Researcher: The surface this nanobody covers is mostly a set of neighbouring strands, with a short turn between two of them, on the bacterial outer membrane protein assembly factor BamE.

The target sequence is: MRFTTLCLALSAFVLLACGPPSKHDILSKAETITTKSELEAELGSPSERSKLGPIETWTYQAKDGEVTFLITGDVVRLQATD

The starting nanobody, numbered sequentially rather than by an antibody scheme, is: EVQLLESGGGLVQPGGSLRLSCAASGFTDRFTLMSWVRQAPGKGPEWVSGILFINGDTYYAASVKGRFTISRDNSKNTLYLQMNSLRAEDTAVYYCARESIRSLDLDSLPRGQGTLVTVSS

Predicted starting complex, target first:
Amino acid sequence: MRFTTLCLALSAFVLLACGPPSKHDILSKAETITTKSELEAELGSPSERSKLGPIETWTYQAKDGEVTFLITGDVVRLQATD
Amino acid sequence: EVQLLESGGGLVQPGGSLRLSCAASGFTDRFTLMSWVRQAPGKGPEWVSGILFINGDTYYAASVKGRFTISRDNSKNTLYLQMNSLRAEDTAVYYCARESIRSLDLDSLPRGQGTLVTVSS
């Protein structure tokens, strides 16, 4: 009987696959973050990065939209949501 | 539709000053960065300065920081670029542009016809 092994793997995968966070969850986690390194450590890699002169933006996908962080000099300056 | 109209360019000696204006109309939102972009003959576009619509924060390319000042007048929907201590390398057509901080892409932005700045002795 090998189907129990498959069911356990599916169960573990389902328990680990909780879906993307909400915009509120992302903003709450970022509330005390001030640096790019802290942001990546807490939220992981962003879905998109853009750069224009001294401005860098990191966009995170959420289940209810997107959160974009504006970064200059490796400091998180503000966040904007859709 | 966004409409952008630049003015204020001209011929100026090195060390001189000019003030550029951009009359802007159309939709803006919290993600909007209003920018000045320049293009010298035979070169690609170079981002110069930006002002963030949501809070008014200003940003500058290293090549102009300390010499140029971006500002806006929300009552007139007008963007300004005060250019001081001008150098020959500042010679370019200057455009204003509307960007989104969610996707900063210099080459695909709609922009006006521009205003020519020539810095020459």

How do they meet?

Modeller: Every structure and binding verdict here comes from computation, not from measurement. The binder's framework W47 lies across target L52, G53, P54 and I55. In CDR1, F31 meets target A80 and L33 meets target I55. In CDR2, the binder's own L52 rests on target L70, and Y59 on target I55 and T72. CDR3 adds I101, L104 and L106, which between them cover target S50, L52, I55, T57 and L70.

Researcher: Binder R30, in CDR1, only grazes target T81. What does R30S do?

Modeller: It is predicted to be neutral, so the starting design stays. The serine has no lasting contact, while binder R102 gains a hydrogen bond to the backbone of target T81. Position 30 seems peripheral.

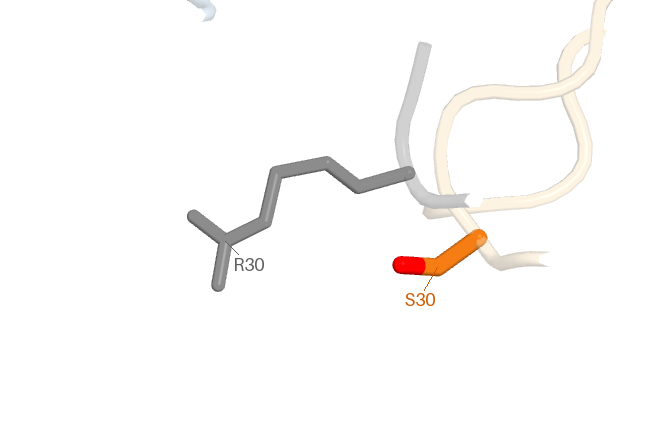
R30S is shown with the old binder laid onto the new pose, old side chain gray and new orange, with no target residue (blue in other close-ups) near enough to draw. These views use one predicted model apiece and draw its polar contacts as dashes; the text follows the consensus of the predictions, so the two can differ.

Researcher: In CDR3, I101 sits against target L70, and its backbone hydrogen-bonds to target T57. What about I101Q?

Modeller: That is predicted to be strongly deleterious. The variant has no reliable placement, so its contacts are unknown. A polar amide is probably a poor partner for the target's leucine.

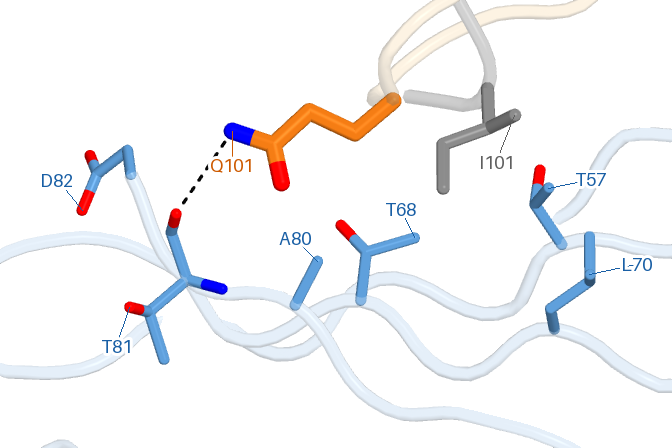
I101Q is shown with target T57, T68, L70 and A80.

Researcher: Binder F31 rests on target A80. What happens with F31S?

Modeller: It is predicted to be neutral. Serine only brushes A80, and binder L104 loses target I55, so the ring's contact appears dispensable.

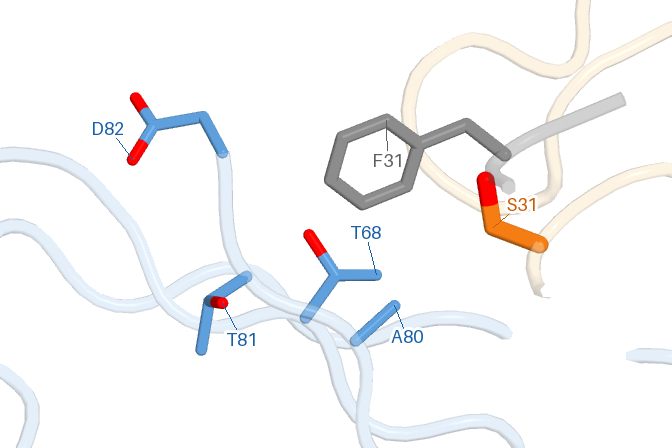
F31S is shown with target T68, A80, T81 and D82.

Researcher: And F31N, replacing the same ring over target A80?

Modeller: The prediction is again neutral. Asparagine makes glancing contact with target A80 and T81, suggesting that this spot tolerates a polar group.

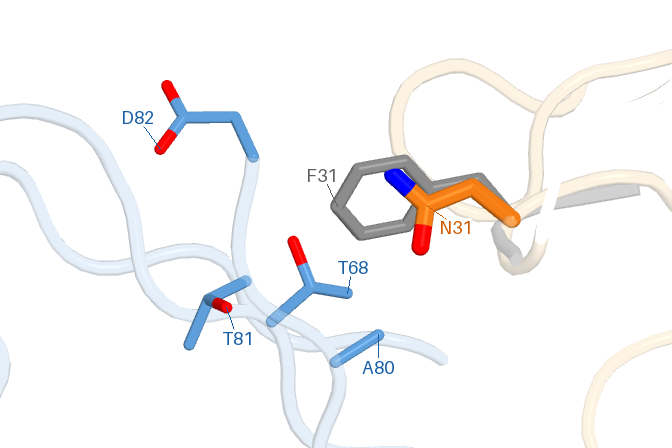
F31N is shown with target T68, A80, T81 and D82.

Researcher: What about the longer amide there, F31Q?

Modeller: Predicted binding is about unchanged. Glutamine keeps the contact with target A80 and hydrogen-bonds to the backbone of target T81. That bond may merely replace one with water. The starting sequence remains the best design so far.

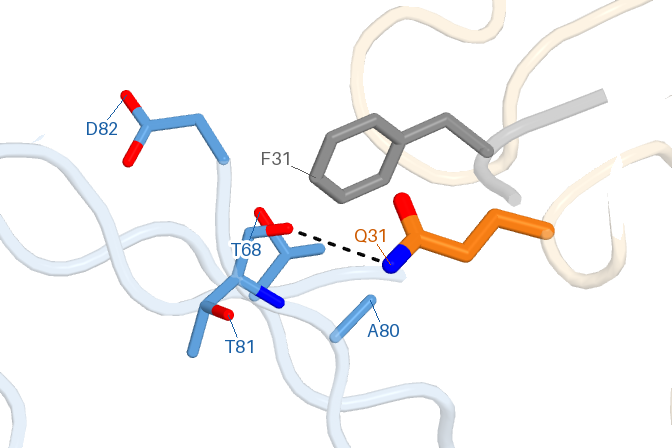
F31Q is shown with target T68, A80, T81 and D82.

Researcher: R102 in CDR3 lightly touches target T59, T68 and D82. How does R102M fare?

Modeller: This variant is predicted to bind much more tightly and becomes the best design so far. Methionine settles against target E66, T68, A80, T81 and D82, although binder L104 loses target I55. Despite the two acidic residues, arginine hardly engages this patch. A flexible, uncharged chain probably fits against its carbon atoms without the cost of stripping water from a charge.

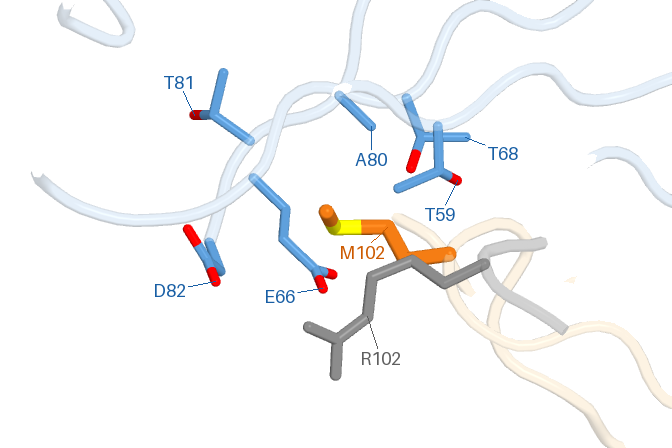
R102M is shown with target T59, E66, T68, A80, T81 and D82.

Researcher: With M102 carried forward, what about I54V in CDR2, where isoleucine just reaches target L78?

Modeller: It is predicted to be neutral and is not kept. Valine sits more fully against L78, but the two branched hydrophobic residues seem interchangeable here.

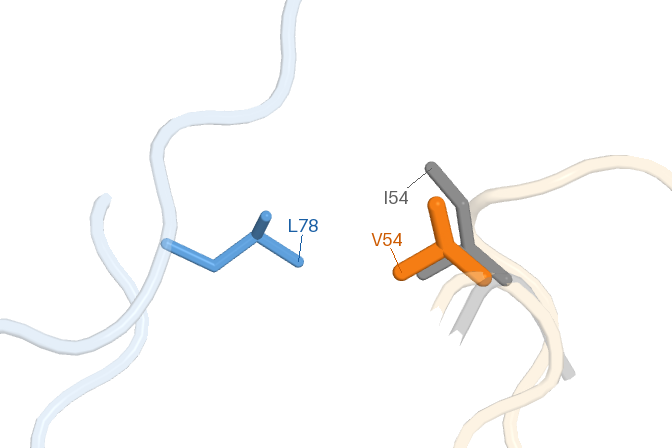
I54V is shown with target L78.

Researcher: Binder F31 now lies against target L78 and A80. What does F31Y change?

Modeller: Little, in predicted binding. Tyrosine retains only A80, while binder I54 picks up target L78 and binder L104 picks up target T57. These shifts may offset one another.

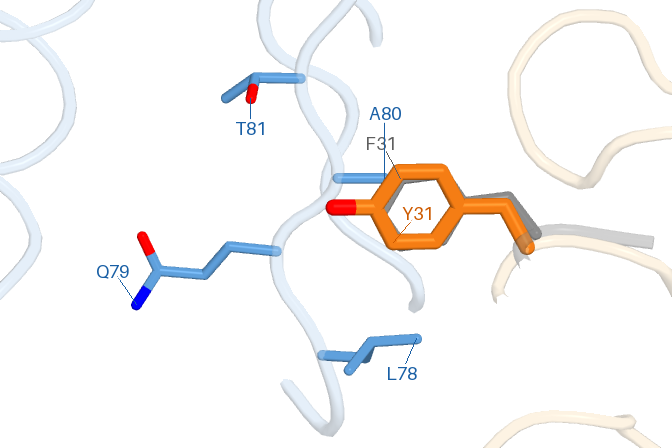
F31Y is shown with target L78, Q79, A80 and T81.

Researcher: S103 in CDR3 has no persistent contact with the target. What about S103N?

Modeller: The substitution is predicted to be neutral. Asparagine finds no regular partner either, so this position probably contributes little directly.

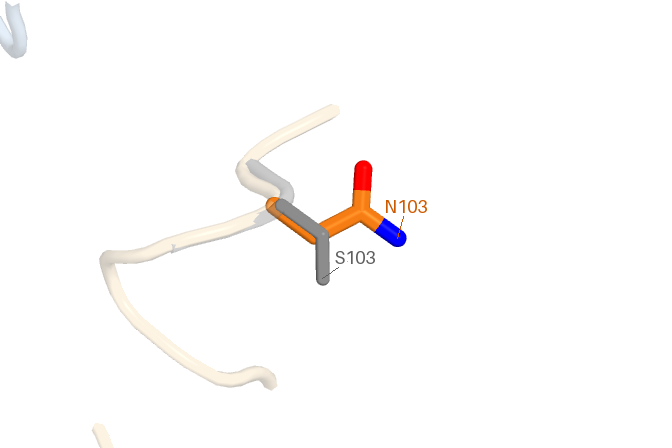
S103N is shown with no target residue near enough to draw.

Researcher: Binder I101 now touches target L70 and A80. How does I101V do?

Modeller: It is predicted to bind much more weakly. Valine keeps L70 but loses A80, even as binder I54 gains target L78. Valine is just one carbon smaller, so the site seems to demand reach as well as hydrophobicity.

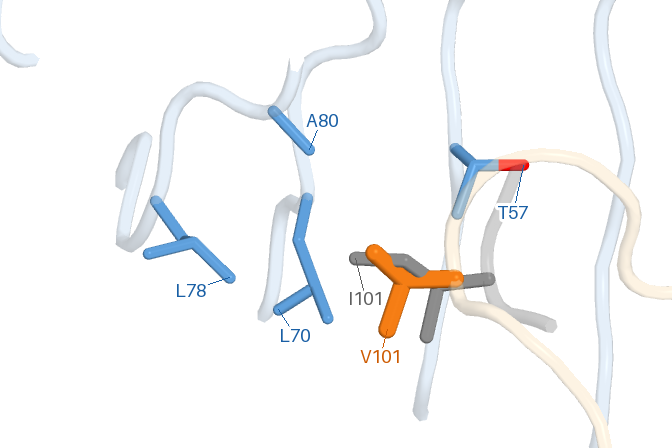
I101V is shown with target T57, L70, L78 and A80.

Researcher: Y59 in CDR2 covers target P54, I55 and T72. What happens with Y59K?

Modeller: It is predicted to be strongly deleterious, and the variant's position on the target is too uncertain to read contacts from. A broad ring plausibly suits this largely nonpolar patch at the turn better than a thin, charged chain does.

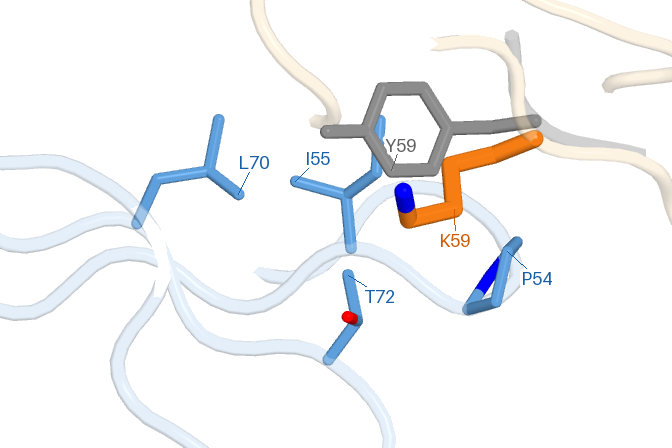
Y59K is shown laid onto the earlier design's pose, with target P54, I55, L70 and T72.

Researcher: Also in CDR2, F53 makes no sustained target contact. What about F53V?

Modeller: It is predicted to be beneficial and joins R102M in the best design so far. Valine makes no sustained contact either, but its neighbour I54 gains target L78. The loop may settle differently, though that contact also appears in variants with no predicted gain, so the contacts leave this result unexplained.

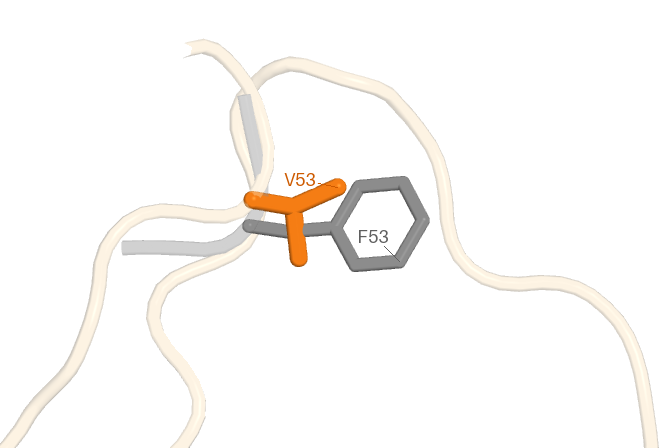
F53V is shown with no target residue near enough to draw.

Researcher: Binder M102 spans target E66, T68, A80, T81 and D82. What does M102Q do?

Modeller: The variant is predicted to bind more weakly. Glutamine loses E66 and holds the rest. Its length is similar to methionine's, so the more polar tip is the likely drawback.

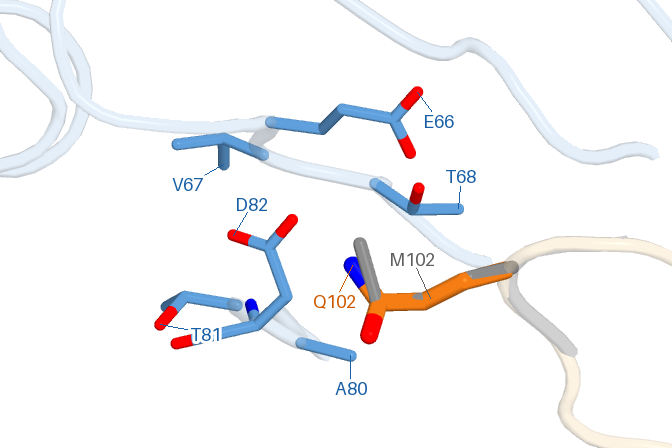
M102Q is shown with target E66, T68, A80, T81 and D82.

Researcher: With V53 in place, binder F31 rests only on target A80. How does F31Y fare in this setting?

Modeller: It is predicted to be neutral here too. Tyrosine keeps the same contact, and its hydroxyl apparently adds nothing useful.

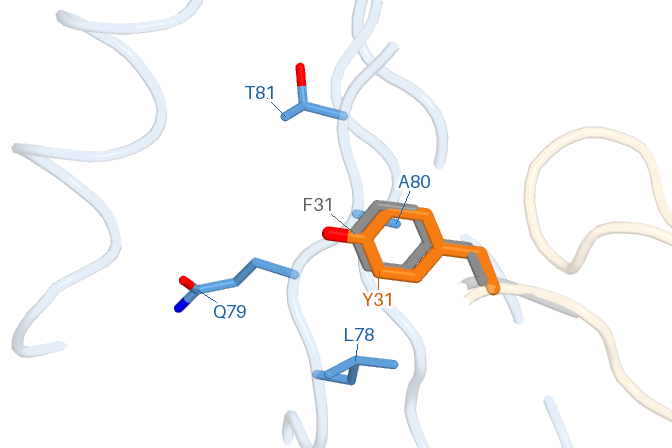
F31Y is shown in the V53 binder with target L78, Q79, A80 and T81.

Researcher: What about I101W, replacing the isoleucine on target L70 and A80?

Modeller: That is predicted to be deleterious. Tryptophan spreads over target T68, L70, L78, Q79 and A80, and binder L104 gains target T57, but binder M102 loses target E66. The bulky ring may disturb its neighbour's fit, so touching more surface need not help.

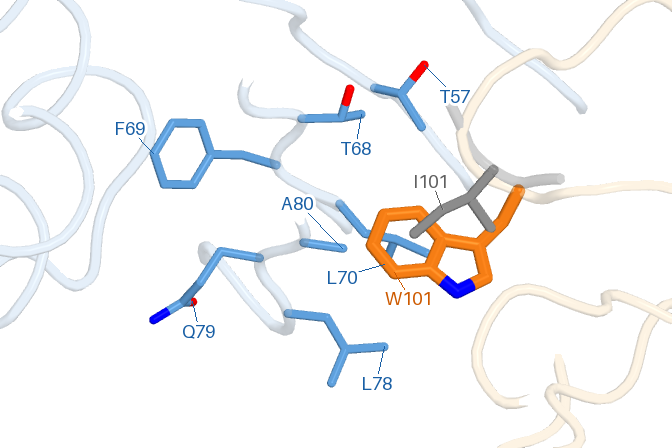
I101W is shown with target T57, T68, L70, L78, Q79 and A80.

Researcher: And M102S, where methionine lies across target E66, T68 and the stretch from A80 to D82?

Modeller: It is predicted to bind more weakly, so methionine stays. Serine touches only target T68 and is probably too short to bridge the patch.

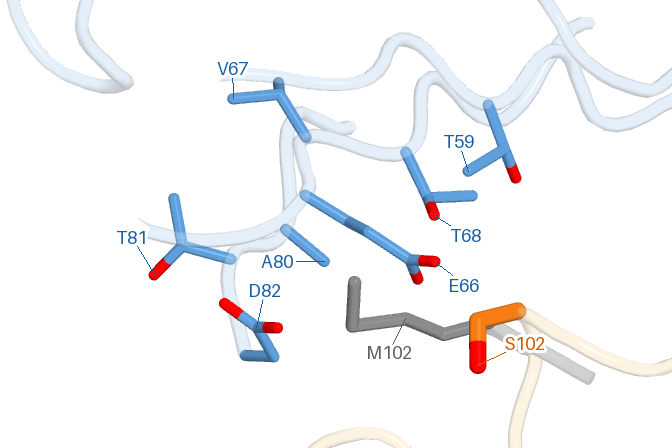
M102S is shown with target E66, T68, A80, T81 and D82.

Researcher: E99 in CDR3 has no stable partner on the target. What does E99V do?

Modeller: It is predicted to be beneficial, and the best design so far becomes F53V+E99V+R102M. Valine only skims target L52, while binder L104 gains target S50 and T57. Removing a charge near the target's leucine may help, or the loop may sit better, but these explanations cannot be separated here.

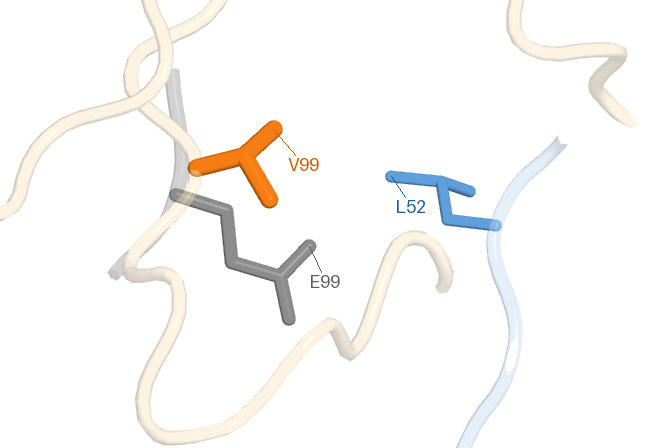
E99V is shown with target L52.

Researcher: Binder L104 now lies on target S50, L52 and T57. What about L104I?

Modeller: It is predicted to be neutral, and leucine is retained. Isoleucine holds S50 and L52 but lets go of T57, suggesting some freedom in hydrophobic shape here.

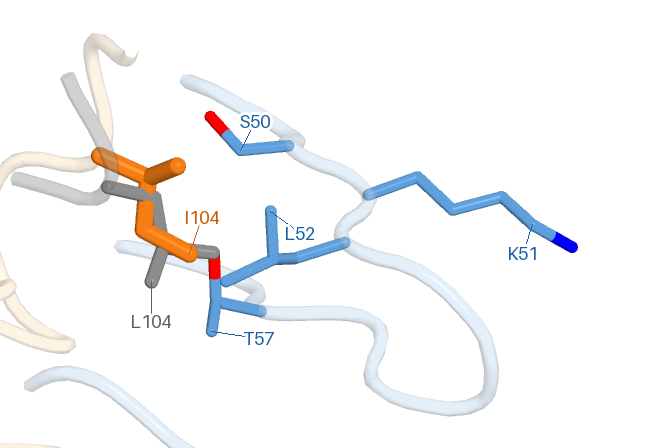
L104I is shown with target S50, K51, L52 and T57.

Researcher: Binder I101 now nestles against target L70, L78 and A80. How does I101N fare?

Modeller: It is predicted to bind far more weakly, with no trustworthy bound arrangement to inspect. Asparagine is near isoleucine in size but, like glutamine, is probably too polar for this hydrophobic cluster.

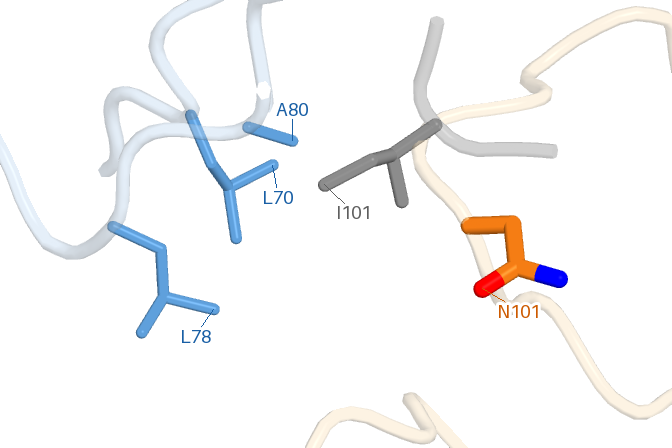
I101N is shown with target L70, L78 and A80.

Researcher: Which design comes out best overall?

Modeller: F53V+E99V+R102M, which is predicted to bind much more tightly than the starting nanobody and has a confidently modelled interface.

Its sequence is: EVQLLESGGGLVQPGGSLRLSCAASGFTDRFTLMSWVRQAPGKGPEWVSGILVINGDTYYAASVKGRFTISRDNSKNTLYLQMNSLRAEDTAVYYCARVSIMSLDLDSLPRGQGTLVTVSS

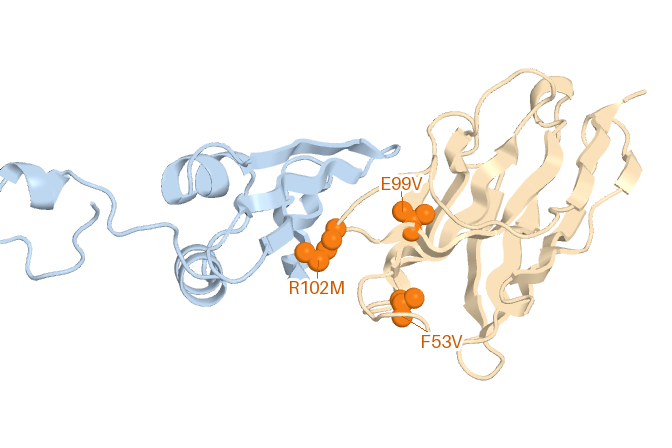
The whole final complex is shown with the target pale blue, the binder pale orange and the side chains of F53V+E99V+R102M as orange spheres.

Researcher: What does this target want from a binder?

Modeller: The predictions favor well-fitted hydrophobic side chains across its strands. At binder position 101 they favor isoleucine against target L70, L78 and A80. At 102 they favor methionine, long and uncharged, reaching from target E66 and T68 to A80, T81 and D82. At 59 they favor keeping tyrosine over target P54, I55 and T72, though lysine is the only comparison.

Around that core, binder position 104 accepts leucine or isoleucine, and 54 accepts isoleucine or valine. Binder L33, W47, L52 and L106 also supply contacts, but no variant tests their importance. Valine is favored at binder positions 53 and 99, perhaps indirectly, while 30, 31 and 103 are indifferent to the substitutions tried.

The predictions argue against polar, shorter or much bulkier residues at binder position 101, against arginine, glutamine or serine at 102, and against lysine at 59. Even beside the target's acidic E66 and D82, they favor close nonpolar packing over an opposite charge.